# Mutating a minibinder against a bacterial rhodanese domain

The starting design was an 89-residue minibinder that lay against its target, a bacterial rhodanese domain-containing protein, using two helices. Nothing here comes from a binding experiment: every structure and every outcome was computed.

Target sequence: MAIVRLIEADILKTWLDNDEAIVIDVREPVEYEAEHIKGSHPIPLGELSESHLSIAHGKKIVLHCMLGKRGGAACTKLLDNNPKLDIYNLRGGICAWKEAGFPVEK

Starting binder sequence: NPPSSAERKFRLLMQEVATFMRFVIEKGSEKILDRAPRVLILWFDEFFDEVEEEEDEEDEEEKEKMKKMARKELSLSLKLVKKLKKKNQ

On binder helix 1, R8 and R11 formed salt bridges with target E99, and L12 packed against target C95 and E99. Binder E16 touched target C95 and paired with K98, with the target's E35 also nearby. Binder F20 and F23 rested on target V30, and F23 extended over E33 and A34.

On helix 2, binder I32 also met target V30, R38 paired with target E28, and V39 lay against target E31. Binder W43 hydrogen-bonded to that same glutamate and packed against it and target M66. Binder E46 formed hydrogen bonds to the backbone of target K69 and R70 and a salt bridge with R70, while binder D49 paired with K69.

Each design below carried one binder mutation, made on the best design so far and compared with it.

1. E46P was predicted to destabilize the complex severely. Proline still touched target K69, but the backbone hydrogen bonds and the salt bridge with target R70 disappeared, and binder E16 and D49 lost packing as well. Proline has no polar side-chain group to offer and tends to distort a helix, so both effects may have contributed. The starting design remained the best so far.

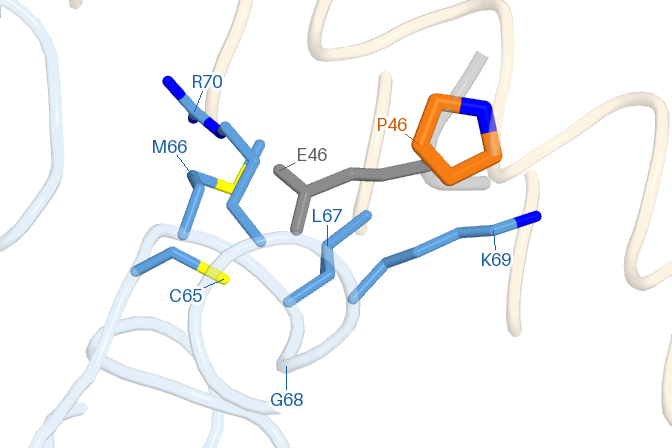
E46P beside target residues C65 to R70, with the old side chain in gray, the new one in orange and the target's residues in blue. Only one of the repeated predictions is pictured each time, with dashes for its possible hydrogen bonds; the description keeps to bonds found in a majority of the models.

2. With F23A, the modelled interface deteriorated sharply. The phenylalanine had covered target V30, E33 and A34, whereas alanine made no lasting contact. Binder I32 and V39 also came away from target V30 and E31, and although binder E50 and E53 found target K69, this did not compensate. The ring probably helped seat this end of the binder, and it was retained.

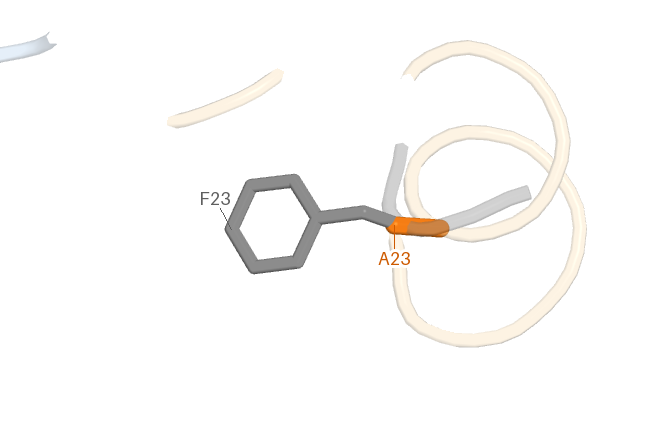
F23A, with the old binder laid onto the new pose and no target residue near enough to be drawn.

3. F23M was far inferior by the score. Methionine reached target A34 but gave up V30 and E33. Since it is also large and hydrophobic, greasiness alone seemed insufficient here. Together with the alanine result, this suggested that the patch suited a broad, flat ring better than a short or flexible side chain.

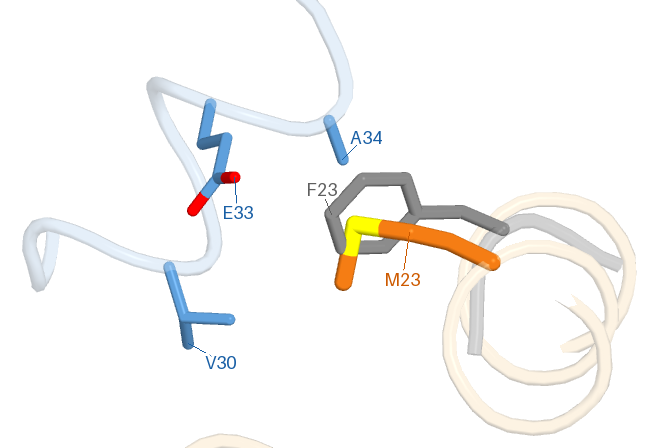
F23M with target V30, E33 and A34.

4. E46L was expected to hurt a great deal. Leucine packed against target K69 and R70 but could neither hydrogen-bond to their backbone nor pair with the arginine. New contacts elsewhere, including a salt bridge from binder E53 to target K69, did not rescue the design. Because leucine is comfortable in a helix, the missing carboxylate was the likely cause.

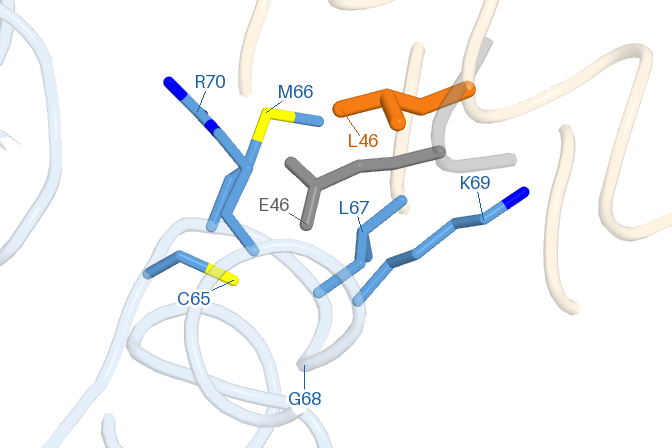
E46L next to the target segment from C65 to R70.

5. E46D was predicted to be deleterious, though less so than proline or leucine. Aspartate kept the negative charge and still touched target K69, yet it lost both the backbone hydrogen bonds and the salt bridge with R70. Being one methylene shorter, it presumably could not place its carboxylate where glutamate had. E46 stayed.

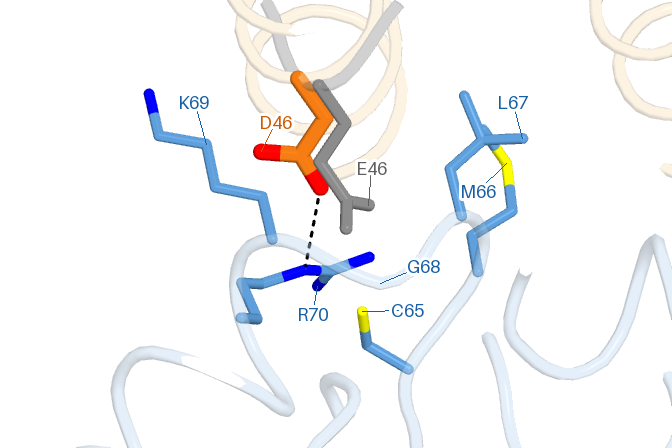
E46D shown against target C65, M66, L67, G68, K69 and R70.

6. The modelled interface deteriorated with F47G. The phenylalanine had only grazed target L67, and the same was true of glycine, so direct contacts explained little. Neighbouring contacts shifted, with binder F23 losing target V30, for example. Glycine may have loosened helix 2 or removed support within the binder, and the mutation was dropped.

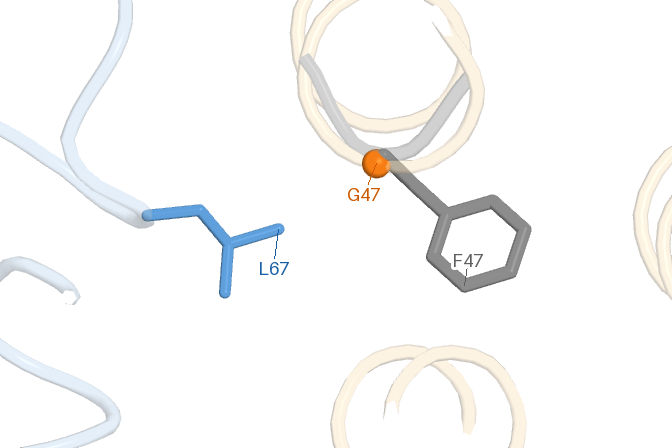
F47G near target L67.

7. L12Y was expected to hurt. Tyrosine packed against target C95 and E99 just as leucine had, and binder E16 gained a contact with target M66, but the salt bridge from binder R8 to target E99 was lost. The larger ring may have disturbed that pairing without finding new partners of its own. L12 was kept.

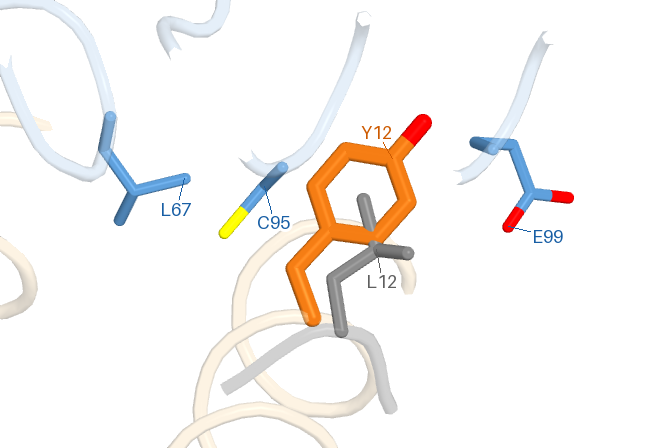
L12Y among target L67, C95 and E99.

8. V39I was predicted to be neutral. Valine had packed against target E31, and isoleucine, with its extra methyl group, also reached E28 and V30. Touching more of the target therefore did not guarantee a better prediction. The starting design, with valine, was still the best so far.

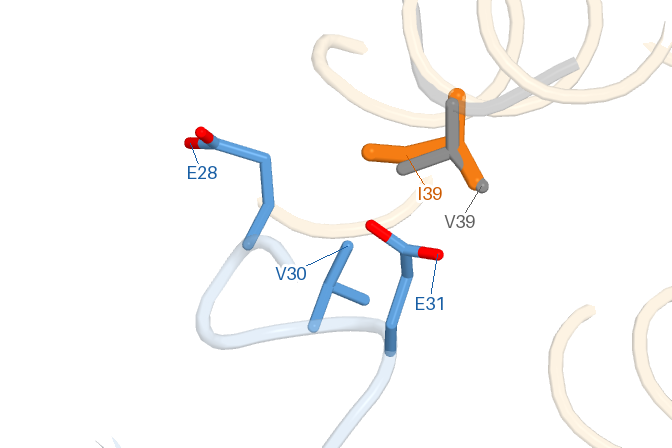
V39I with target E28, V30 and E31.

9. E16Q was predicted to stabilize the complex. Glutamate had formed a salt bridge with target K98, but at the price of sitting near the like charge of target E35. Glutamine hydrogen-bonded to both and packed against target M66 and C95. An uncharged amide can donate to a carboxylate and accept from a lysine, which likely suited this mixed site. Elsewhere, binder E50 gained a hydrogen bond to the backbone of target K69, while F23 lost touch with target V30. This became the best design so far.

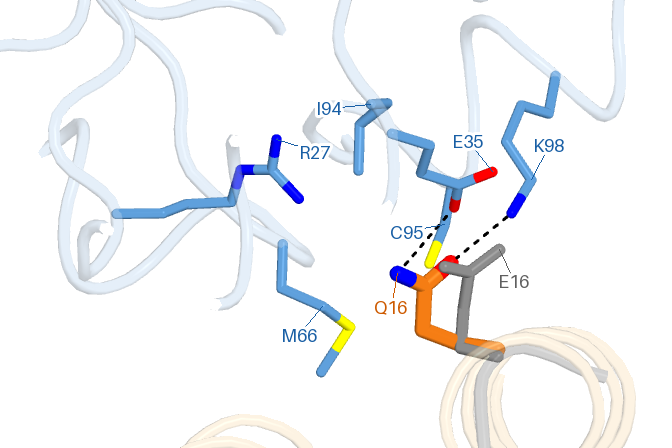
E16Q surrounded by target R27, E35, M66, I94, C95 and K98.

10. T19K was inferior by the score to the E16Q design. Threonine had made only glancing contact with target E35 and K98. Lysine packed against E35 and formed a salt bridge with it, but also brought its positive charge close to K98. As at binder position 16, a charge that attracted one of this pair probably repelled the other. T19 remained.

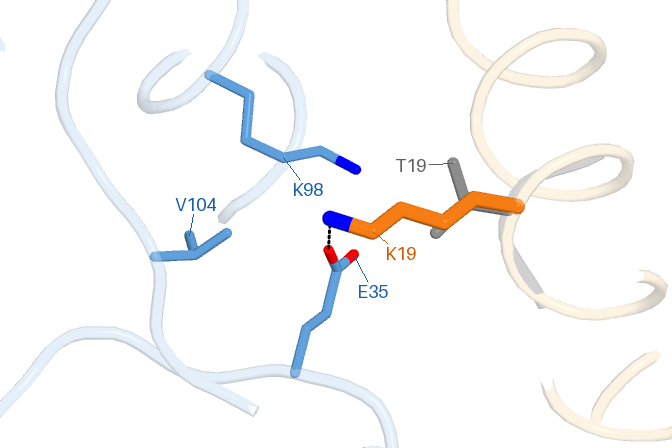
T19K with target E35, K98 and V104.

11. V39L was predicted to be strongly deleterious. Leucine kept the contact with target E31 and added V30, and binder L42 reached target R70, but binder Q16 lost its hydrogen bond to target E35. These changes did not fully explain so large a drop. As isoleucine had been tolerated, albeit before E16Q, the site may prefer side chains that branch next to the backbone. Valine stayed.

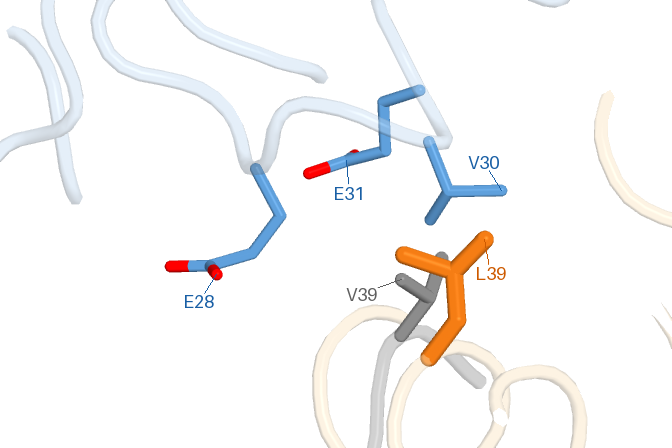
V39L beside target E28, V30 and E31.

12. F20W was predicted to destabilize the complex. In the best design so far, phenylalanine packed against target V30 and A34, and tryptophan had the same partners. The contacts gave no clear reason for the decline, though the bulkier indole may have fitted less comfortably. F20 was retained.

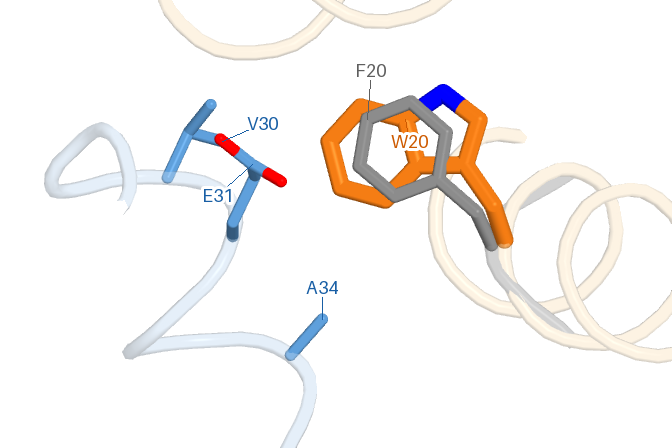
F20W with target V30, E31 and A34.

13. E46Y was expected to hurt badly. In the E16Q design, the glutamate hydrogen-bonded to the backbone of target L67, G68 and K69 and paired with R70. Tyrosine merely packed against K69 and R70, and binder D49 and E50 lost contacts with K69 too. A loop offering a run of backbone NH groups beside an arginine is a natural home for an anion, and a neutral ring was evidently a poor substitute.

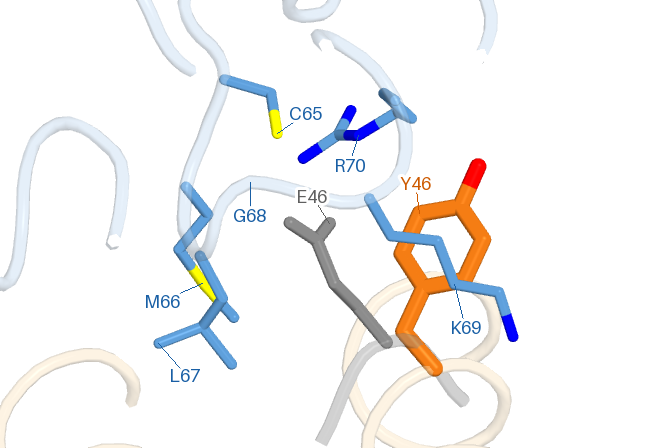
E46Y alongside target residues C65 through R70.

14. With W43Y, the modelled interface improved. Tyrosine preserved tryptophan's hydrogen bond to target E31 and its packing against E31 and M66. The differences lay nearby: binder L42 met target R70, and binder E46 gained packing against target C65 and R70 while giving up that against L67. The smaller ring may have let helix 2 settle more snugly against this segment. E16Q/W43Y became the best design so far.

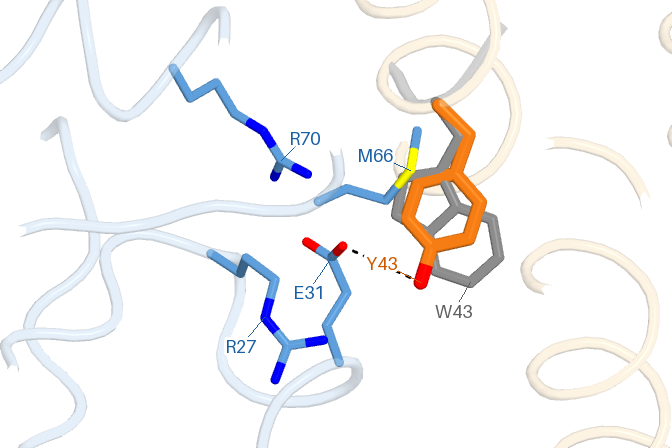
W43Y among target R27, E31, M66 and R70.

15. E46Y, now made on E16Q/W43Y, was again far inferior by the score. The glutamate had been nestled against target C65, M66, K69 and R70, with its backbone hydrogen bonds and salt bridge intact. With tyrosine, the binder could not be placed reliably, so no new contacts could be assigned. The result agreed with the earlier substitutions at this position, and E46 stayed.

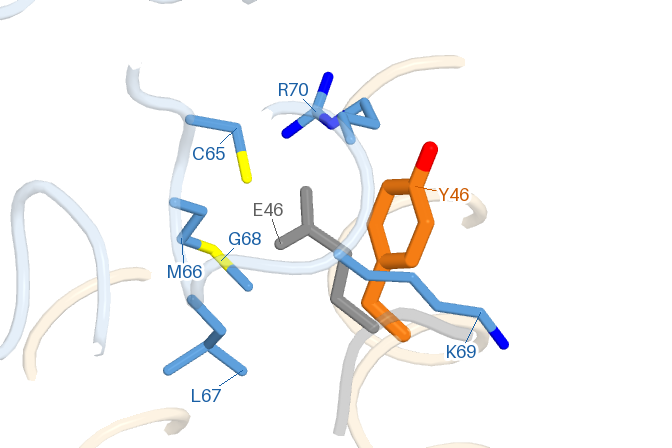
E46Y with the target stretch from C65 to R70.

16. R38K was predicted to make essentially no difference. Lysine formed a salt bridge with target E28, as arginine had, suggesting that either long, positive side chain could serve. R38 was left in place.

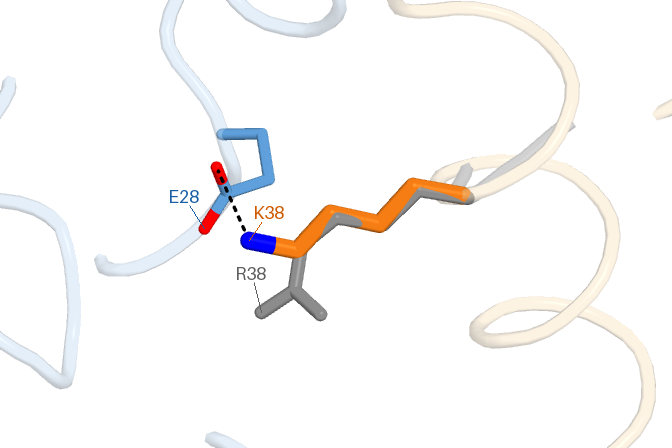
R38K next to target E28.

The best design overall was E16Q/W43Y. It was far superior to the starting design by the score, and its interface was predicted with confidence.

Final binder sequence: NPPSSAERKFRLLMQQVATFMRFVIEKGSEKILDRAPRVLILYFDEFFDEVEEEEDEEDEEEKEKMKKMARKELSLSLKLVKKLKKKNQ

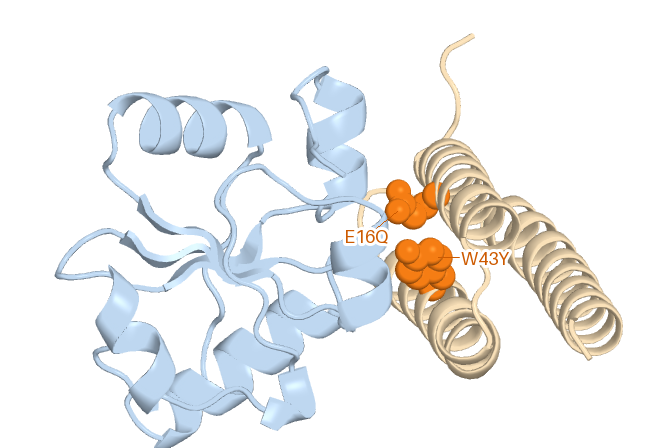
The whole final complex, with the target in pale blue, the binder in pale orange and the mutated side chains Q16 and Y43 as orange spheres.

Against this target, the predictions favored glutamate at binder position 46, apparently for a carboxylate that reached both the backbone of the target's L67–K69 loop and R70. They also favored phenylalanine at 23 and 20, over the patch around target V30 and A34. Between target E35 and K98, a neutral amide at binder position 16 was preferred, and at 43 tyrosine served target E31 and M66 better than tryptophan did. Binder position 39 accepted valine or isoleucine, position 38 accepted either arginine or lysine opposite target E28, and leucine was preferred to tyrosine at 12.

The predictions argued most strongly against removing the carboxylate at 46, replacing the ring at 23 or putting leucine at 39. They also disfavored aspartate at 46, tryptophan at 20, glycine at 47 and charged side chains placed between target E35 and K98.